The starting design is a 72-residue minibinder whose two helices, joined by a loop, lie against helices of a zinc resistance protein from Pseudomonadota.

Target sequence: MKRPTELQRDQLLFGVSVPLPLFDRNQGNLLEALKREDKARDELQALNIRVSTDVLQARERLESIRREVDVLQQDVLPGAKSAYDAATVGFENGKFNFLEVLDAQRTYFAAKSQYLKALAEAHRTAADIDRVLGESGANATQPANKE

Starting binder sequence: MSKKLSKSEKRKLYKLWQKIADSLFAALDKLIEILESDKELDGFDDEIVEDYEHFGDNLEKFYEELMSAFKQ

Here is the predicted structure of the unmutated complex.
């Protein structure tokens, strides 16, 4: 029965001639790969912090713009519309002149232009949030559309 | 100009301006409706909104001139 003795000798011969050089190369390559992975994780974490901060700032601006849109829609526009309509009726009844109608019309147009600007800014700000989230989560947020 | 507009001329100018103004309000309302709809960001055109904002600023200047002509 030579197997127990051959196993002991095979282990000694194999251990002396092969494992140390190959084992050291594998450990070195693995350590370098682990260091590169750690650096990539640190860089990704720093990016995630910057993205989260940018998103929070954009969301605060969007909330402010939406409050402005609400005030314009619910208060400023209806008030300016009412004043313009009243000026038009007053002109038709001979109580107002051309200047009063034109002034109310100019004010109503200015209110609509301000409302358009606020809506456009809300869309730009929402698009900025979507762009930032799309860039940061493109790999994670796109499951394949499957049948 | 330096010449005073007659009352009849002022009324004709006012009527012409109201037709133009109605068309401008209608165009602005369509832009507002698009932006309020939230249908597609790809359909949103910042250049059209910027062009309308420029026109809005020029319209304020036209109102100043128009009202000056009516004050005479």
């Amino acid at each position: 029965m030579k197997r127990p003795t051959e196993l002991q000798r095979d282990q000694l011969l194999f251990g002396v001639s092969v494992p140390l050089p190959l084992f050291d190369r594998n450990q070195g390559n693995l350590l370098e790969a682990l260091k590169r992975e750690d650096k990539a994780r640190d860089e990704l974490q720093a990016l995630n912090i910057r993205v989260s901060t940018d998103v929070l700032q954009a969301r605060e601006r969007l909330e402010s713009i939406r409050r402005e849109v609400d005030v314009l829609q619910q208060d400023v526009l209806p008030g300016a519309k009412s004043a313009y309509d009243a000026a038009t009726v007053g002109f038709e009844n001979g109580k107002f002149n051309f200047l009063e109608v034109l002034d109310a019309q100019r004010t109503y147009f200015a209110a609509k232009s301000q409302y358009l600007k606020a809506l456009a800014e809300a869309h730009r700000t929402a698009a900025d949030i979507d762009r930032v989230l799309g860039e940061s989560g493109a790999n994670a947020t796109q499951p394949a559309n499957k049948e | 100009m330096s010449k005073k507009l007659s009352k009849s001329e002022k009324r004709k100018l006012y009527k012409l301006w109201q037709k133009i103004a109605d068309s401008l309000f209608a165009a602005l309302d369509k832009l507002i409706e698009i932006l309020e709809s939230d249908k597609e960001l790809d359909g949103f055109d910042d250049e059209i909104v910027e062009d309308y904002e420029h026109f809005g600023d020029n319209l304020e200047k036209f109102y100043e001139e128009l009202m000056s002509a009516f004050k005479q």

Every structure here, and every gain, loss or lack of change, is computed rather than measured.

The binder's first helix runs from target Phe98 past Gln105, Phe109 and Leu116 to His123, and its second helix returns alongside. Each mutant makes one or more swaps in the template, the best binder so far.

## Mutant 1: E64D

Glu64, on the binder's second helix, only grazes target Arg106. What does shortening it with E64D do?

Prediction: Predicted binding is essentially unchanged, and the starting design remains the template. Asp64 forms a salt bridge with Arg106, but that charge pair alone appears to add little.

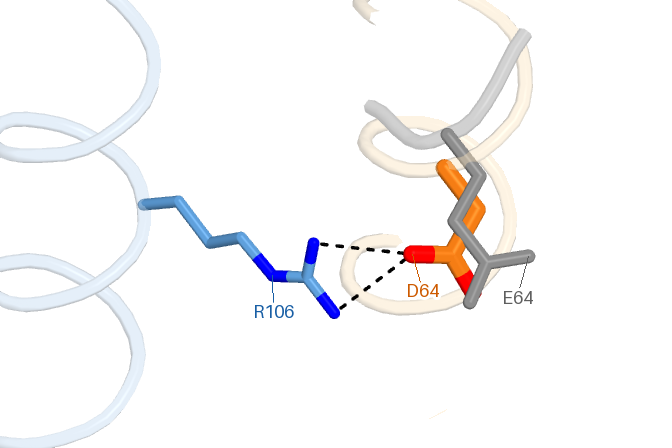
E64D beside target Arg106, with the old side chain gray, the new one orange and target residues blue. Each close-up shows one of several predicted models, with close polar atoms joined by dashes; some don't hold up in repeat predictions, and the text doesn't count them.

## Mutant 2: I32V+E53Q+Y63A

Binder Ile32 rests on target Tyr115 and Leu116, and binder Glu53 on target Lys117. Binder Tyr63 lies against target Gln105 and Arg106, hydrogen-bonding to the former. How does I32V+E53Q+Y63A fare?

Prediction: The mutant is far less likely to bind, by the model. It cannot be placed reliably on the target, so its contacts are unknown. Lost packing is a plausible cause, but no single swap can be blamed.

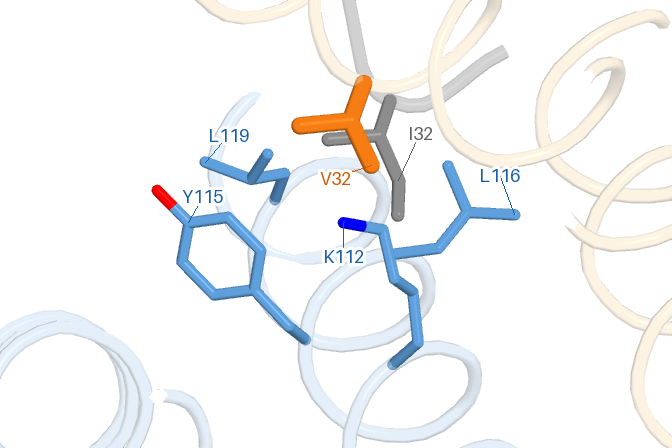
I32V with target Lys112, Tyr115, Leu116 and Leu119.

## Mutant 3: Y14F+E60Q+M67I

Binder Tyr14 sits among target Phe91, Phe98, Val101 and Leu102. On the second helix, Glu60 meets target Arg106, and Met67 meets target Leu99, Leu102 and Asp103. What comes of Y14F+E60Q+M67I?

Prediction: The combination is predicted to be neutral and is not kept. Phe14 retains the same hydrophobic neighbors, Gln60 hydrogen-bonds to Arg106, and Ile67 reaches only Leu99. Gains and losses may cancel.

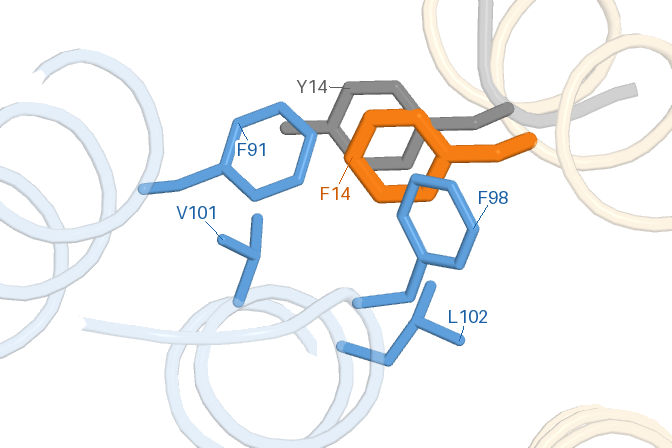
Y14F among target Phe91, Phe98, Val101 and Leu102.

## Mutant 4: K39A

Lys39, in the binder's loop, has no lasting contact with the target. Does K39A matter?

Prediction: Expected affinity stays about the same. Ala39 also stays clear of the target, which probably explains the tolerance, although binder Tyr52 loses contact with target Leu116.

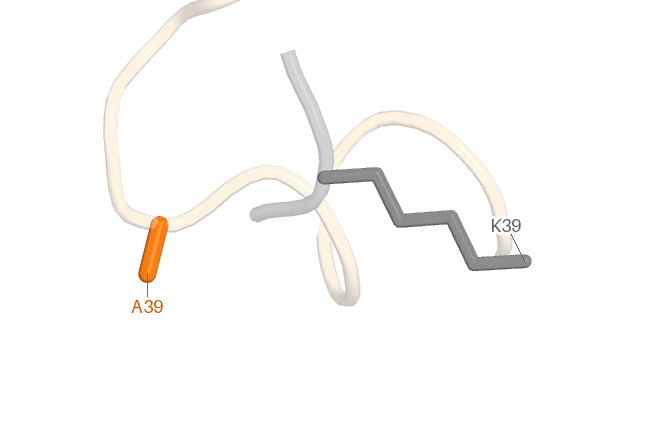
K39A, with the old binder laid onto the new pose and no target residue near enough to draw.

## Mutant 5: L41F

Binder Leu41, also in the loop, brushes target His123. What happens when L41F puts a ring there?

Prediction: The mutant is level with the template by the score, so leucine stays. Phe41 settles against His123, but extra packing at this edge seems to count for little.

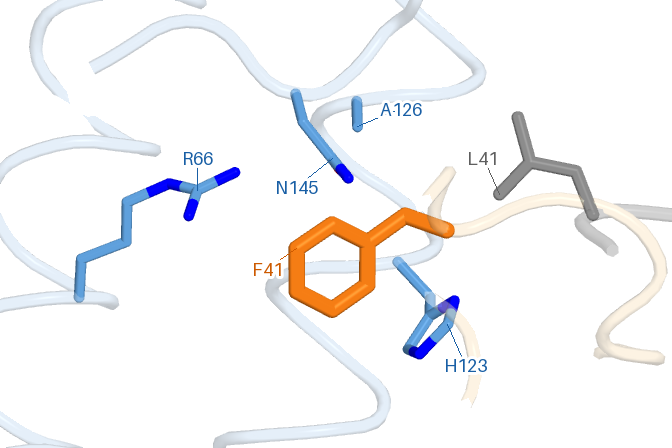
L41F with target Arg66, His123, Ala126 and Asn145, the old binder overlaid on the new pose.

## Mutant 6: Y14F+E60Q+E64D

Binder Tyr14 occupies the hydrophobic patch around target Phe98, while binder Glu60 touches target Arg106 and Glu64 skims it. What does Y14F+E60Q+E64D yield?

Prediction: Predicted binding is improved, and this mutant becomes the template. Phe14 keeps its patch, Gln60 hydrogen-bonds to Arg106 through side-chain and backbone atoms, and Asp64 adds a salt bridge to it. Binder Glu53 also pairs with target Arg124.

Gln60 and Asp64 may hold the arginine better together than apart. Each swap has already appeared in a neutral mutant, however, so none earns the credit alone.

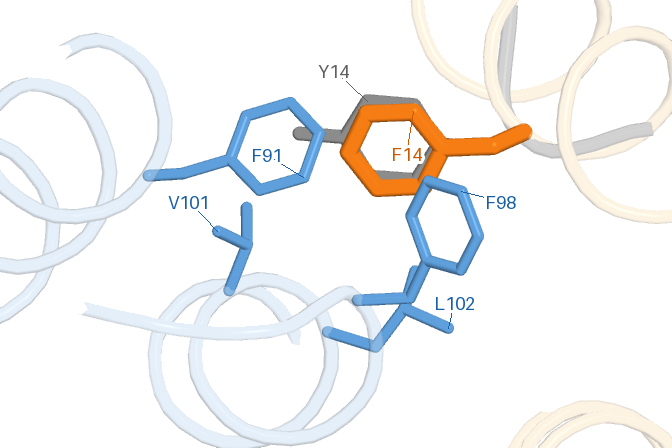
Y14F with target Phe91, Phe98, Val101 and Leu102, the old binder overlaid on the new pose.

## Mutant 7: K71R

Lys71, near the binder's C-terminus, leans on target Leu99. What is the effect of K71R?

Prediction: The swap is predicted to be neutral, and the template stands. Arg71 still touches Leu99, suggesting that either long, positive side chain serves. Binder Glu53 and Asp57 lose salt bridges to target Arg124 and Lys117 at no evident net cost.

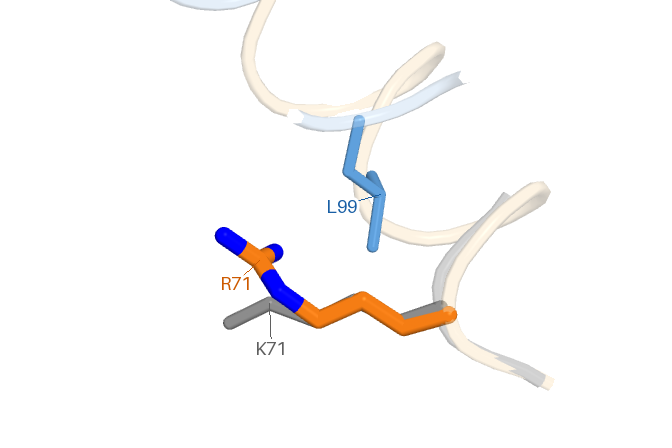
K71R next to target Leu99.

## Mutant 8: K12E+F14H+L28I

On the binder's first helix, Lys12 has no regular partner, Phe14 fills the patch around target Phe98, and Leu28 touches target Lys112 and Leu116. How does K12E+F14H+L28I compare?

Prediction: It is far inferior by the score. Glu12 remains free, and Ile28 adds contacts with target Phe109 and Ser113. His14 keeps target Phe91 and Phe98 but loses Val101 and Leu102. A polar ring in a hydrophobic patch is a likely cause, though the swaps are not tested separately.

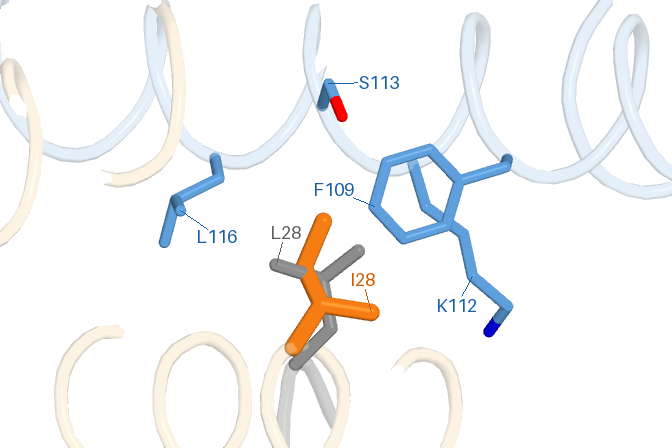
L28I with target Phe109, Lys112, Ser113 and Leu116.

## Mutant 9: L59F

Leu59, on the binder's second helix, contacts target Phe109. What does the aromatic swap L59F bring?

Prediction: It is expected to reduce affinity. Phe59 still meets Phe109, while binder Leu28 loses target Lys112. The bulkier ring may disturb nearby packing, but the contacts offer no clear explanation.

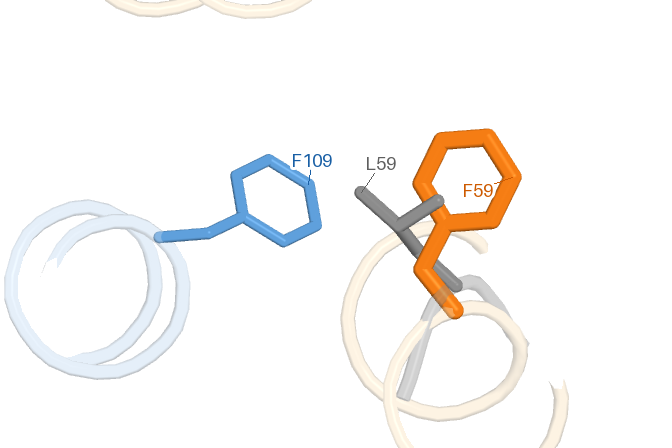
L59F beside target Phe109.

## Mutant 10: Y63T

Binder Tyr63 hydrogen-bonds to target Gln105 and lies across it, Arg106 and Phe109. What follows from Y63T?

Prediction: Predicted binding is greatly reduced. Thr63 touches only Arg106. Threonine keeps a hydroxyl, but it probably lacks the reach and broad surface to span all three target residues.

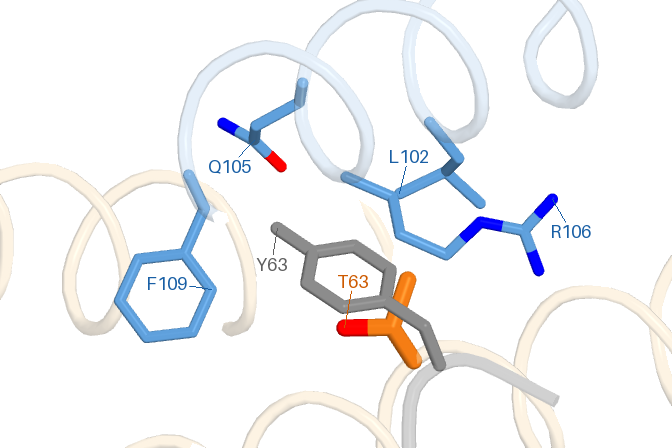
Y63T with target Leu102, Gln105, Arg106 and Phe109.

## Mutant 11: W17F

Trp17, on the binder's first helix, hydrogen-bonds to target Gln105. How does W17F perform?

Prediction: The swap is predicted to be strongly deleterious. Phe17 only skims target Leu102 and Gln105. Binder Gln18 and Phe25 also lose their hold on Gln105, and binder Phe14 loses Leu102. Removing the ring's hydrogen-bond donor may unsettle the whole cluster.

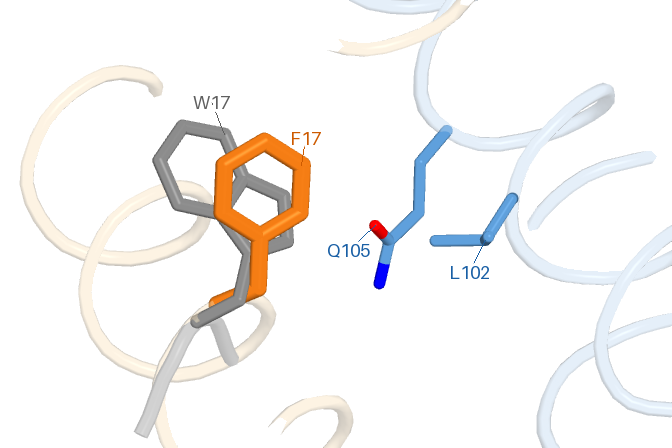
W17F near target Leu102 and Gln105.

## Mutant 12: E40K

Glu40, in the binder's loop, just reaches target His123. What does reversing its charge with E40K do?

Prediction: The mutant is about as likely to bind, by the model, and is not adopted. Lys40 finds no steady target partner, so charge here probably matters little.

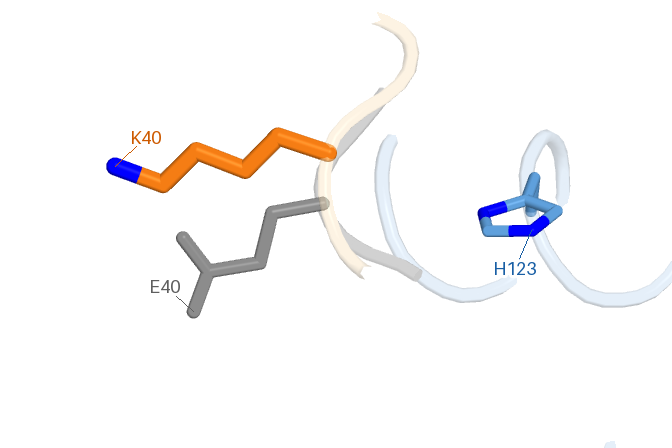
E40K near target His123.

## Mutant 13: W17L

The template still has Trp17 hydrogen-bonded to target Gln105. What if W17L makes this position aliphatic?

Prediction: Expected affinity falls sharply. Leu17 makes only glancing contact with target Leu102 and Gln105, and binder Phe14, Gln18 and Phe25 lose the same contacts as with W17F. Hydrophobicity alone appears insufficient here.

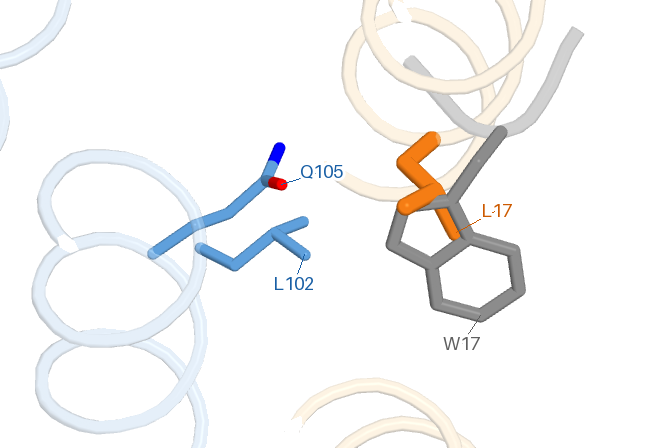
W17L near target Leu102 and Gln105.

## Mutant 14: W17H

Binder Trp17 offers target Gln105 a hydrogen bond from its large double ring. How does the smaller ring of W17H do?

Prediction: The swap is expected to enhance affinity and joins the template. His17 merely grazes target Leu102 and Gln105, so its own contacts do not explain the gain.

Unlike phenylalanine and leucine, however, it leaves binder Gln18 and Phe25 engaged with Gln105, perhaps because a ring NH, which tryptophan also has, suits this polar spot. Farther along, binder Leu28 gains packing against target Ser113, and binder Asp29 and Ile32 against target Lys112, although some second-helix contacts are lost.

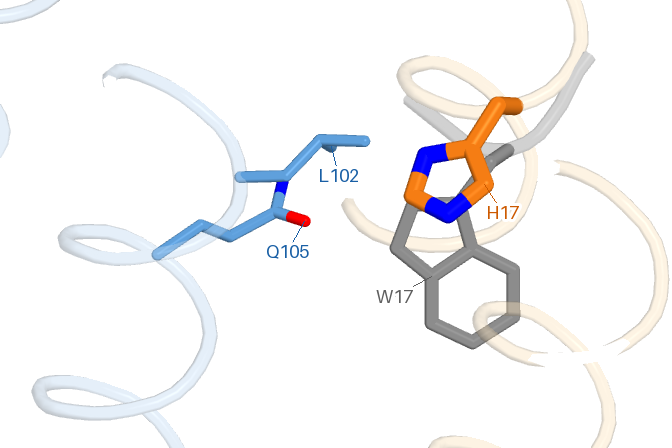
W17H near target Leu102 and Gln105.

## Mutant 15: L35A

Leu35, late in the binder's first helix, nestles among target Leu116, Leu119, Ala120 and His123, and its backbone hydrogen-bonds to His123. What results from L35A?

Prediction: The mutant is much less likely to bind, by the model. Ala35 touches only Leu119, and the hydrogen bond is gone. A methyl group probably cannot fill enough space to anchor this end of the helix.

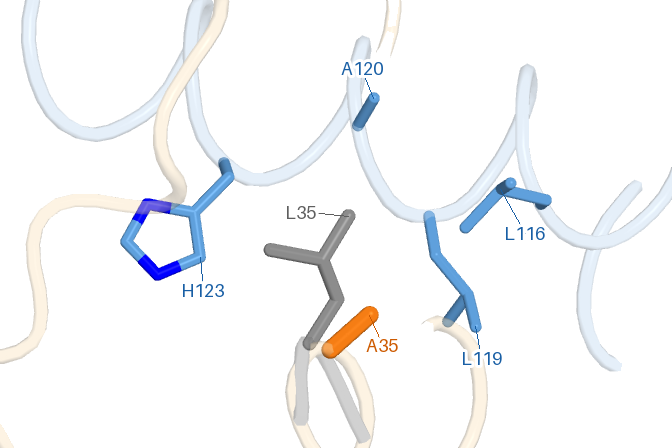
L35A with target Leu116, Leu119, Ala120 and His123.

## Mutant 16: Y63T

In the His17 template, binder Tyr63 covers target Gln105, Arg106 and Phe109, hydrogen-bonding to Gln105 and the Arg106 backbone. How does Y63T fare in this setting?

Prediction: Predicted binding is reduced, and tyrosine stays. Thr63 hydrogen-bonds to Gln105 and touches target Leu102, but gives up Arg106 and Phe109. That hydrogen bond apparently cannot make up for the missing ring.

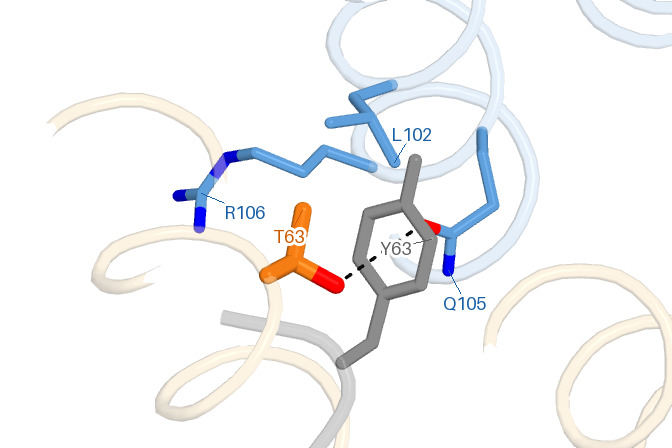
Y63T with target Leu102, Gln105 and Arg106, the old binder overlaid on the new pose.

## What do the predictions favor?

The best design overall is mutant 14, which carries Y14F+W17H+E60Q+E64D relative to the start.

Final binder sequence: MSKKLSKSEKRKLFKLHQKIADSLFAALDKLIEILESDKELDGFDDEIVEDYEHFGDNLQKFYDELMSAFKQ

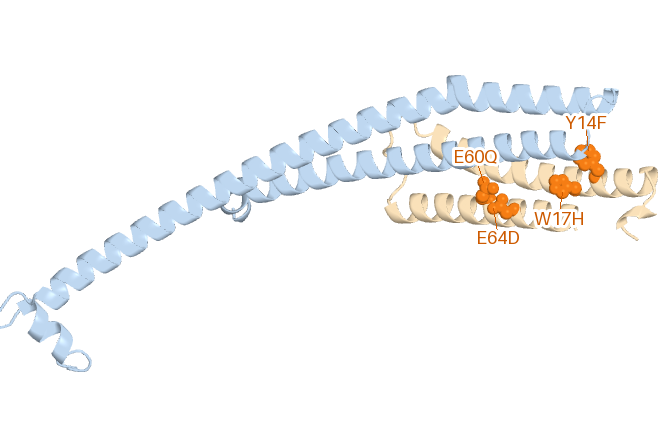
The final complex, with the target pale blue, the binder pale orange and side chains that differ from the start as orange spheres.

The predictions favor a continuous hydrophobic face on the binder's first helix. Phe14 sits in the patch around target Phe98, binder Phe25 and Leu28 cover target Phe109, and binder Ile32 and Leu35 gather around target Leu116.

Near target Gln105, they favor polar groups as well as packing: histidine at binder position 17, with tryptophan second, alongside Gln18 and the full ring of Tyr63. Binder Gln60 and Asp64, near target Arg106, are favored as a set with Phe14, although their polar bonds to that arginine do not persist in the final model.

The swaps to avoid are phenylalanine or leucine at binder position 17, small side chains at 35 or 63, phenylalanine at 59 and, less certainly, histidine at 14. Those tried at loop positions 39 to 41 and at position 71 leave predicted binding about the same.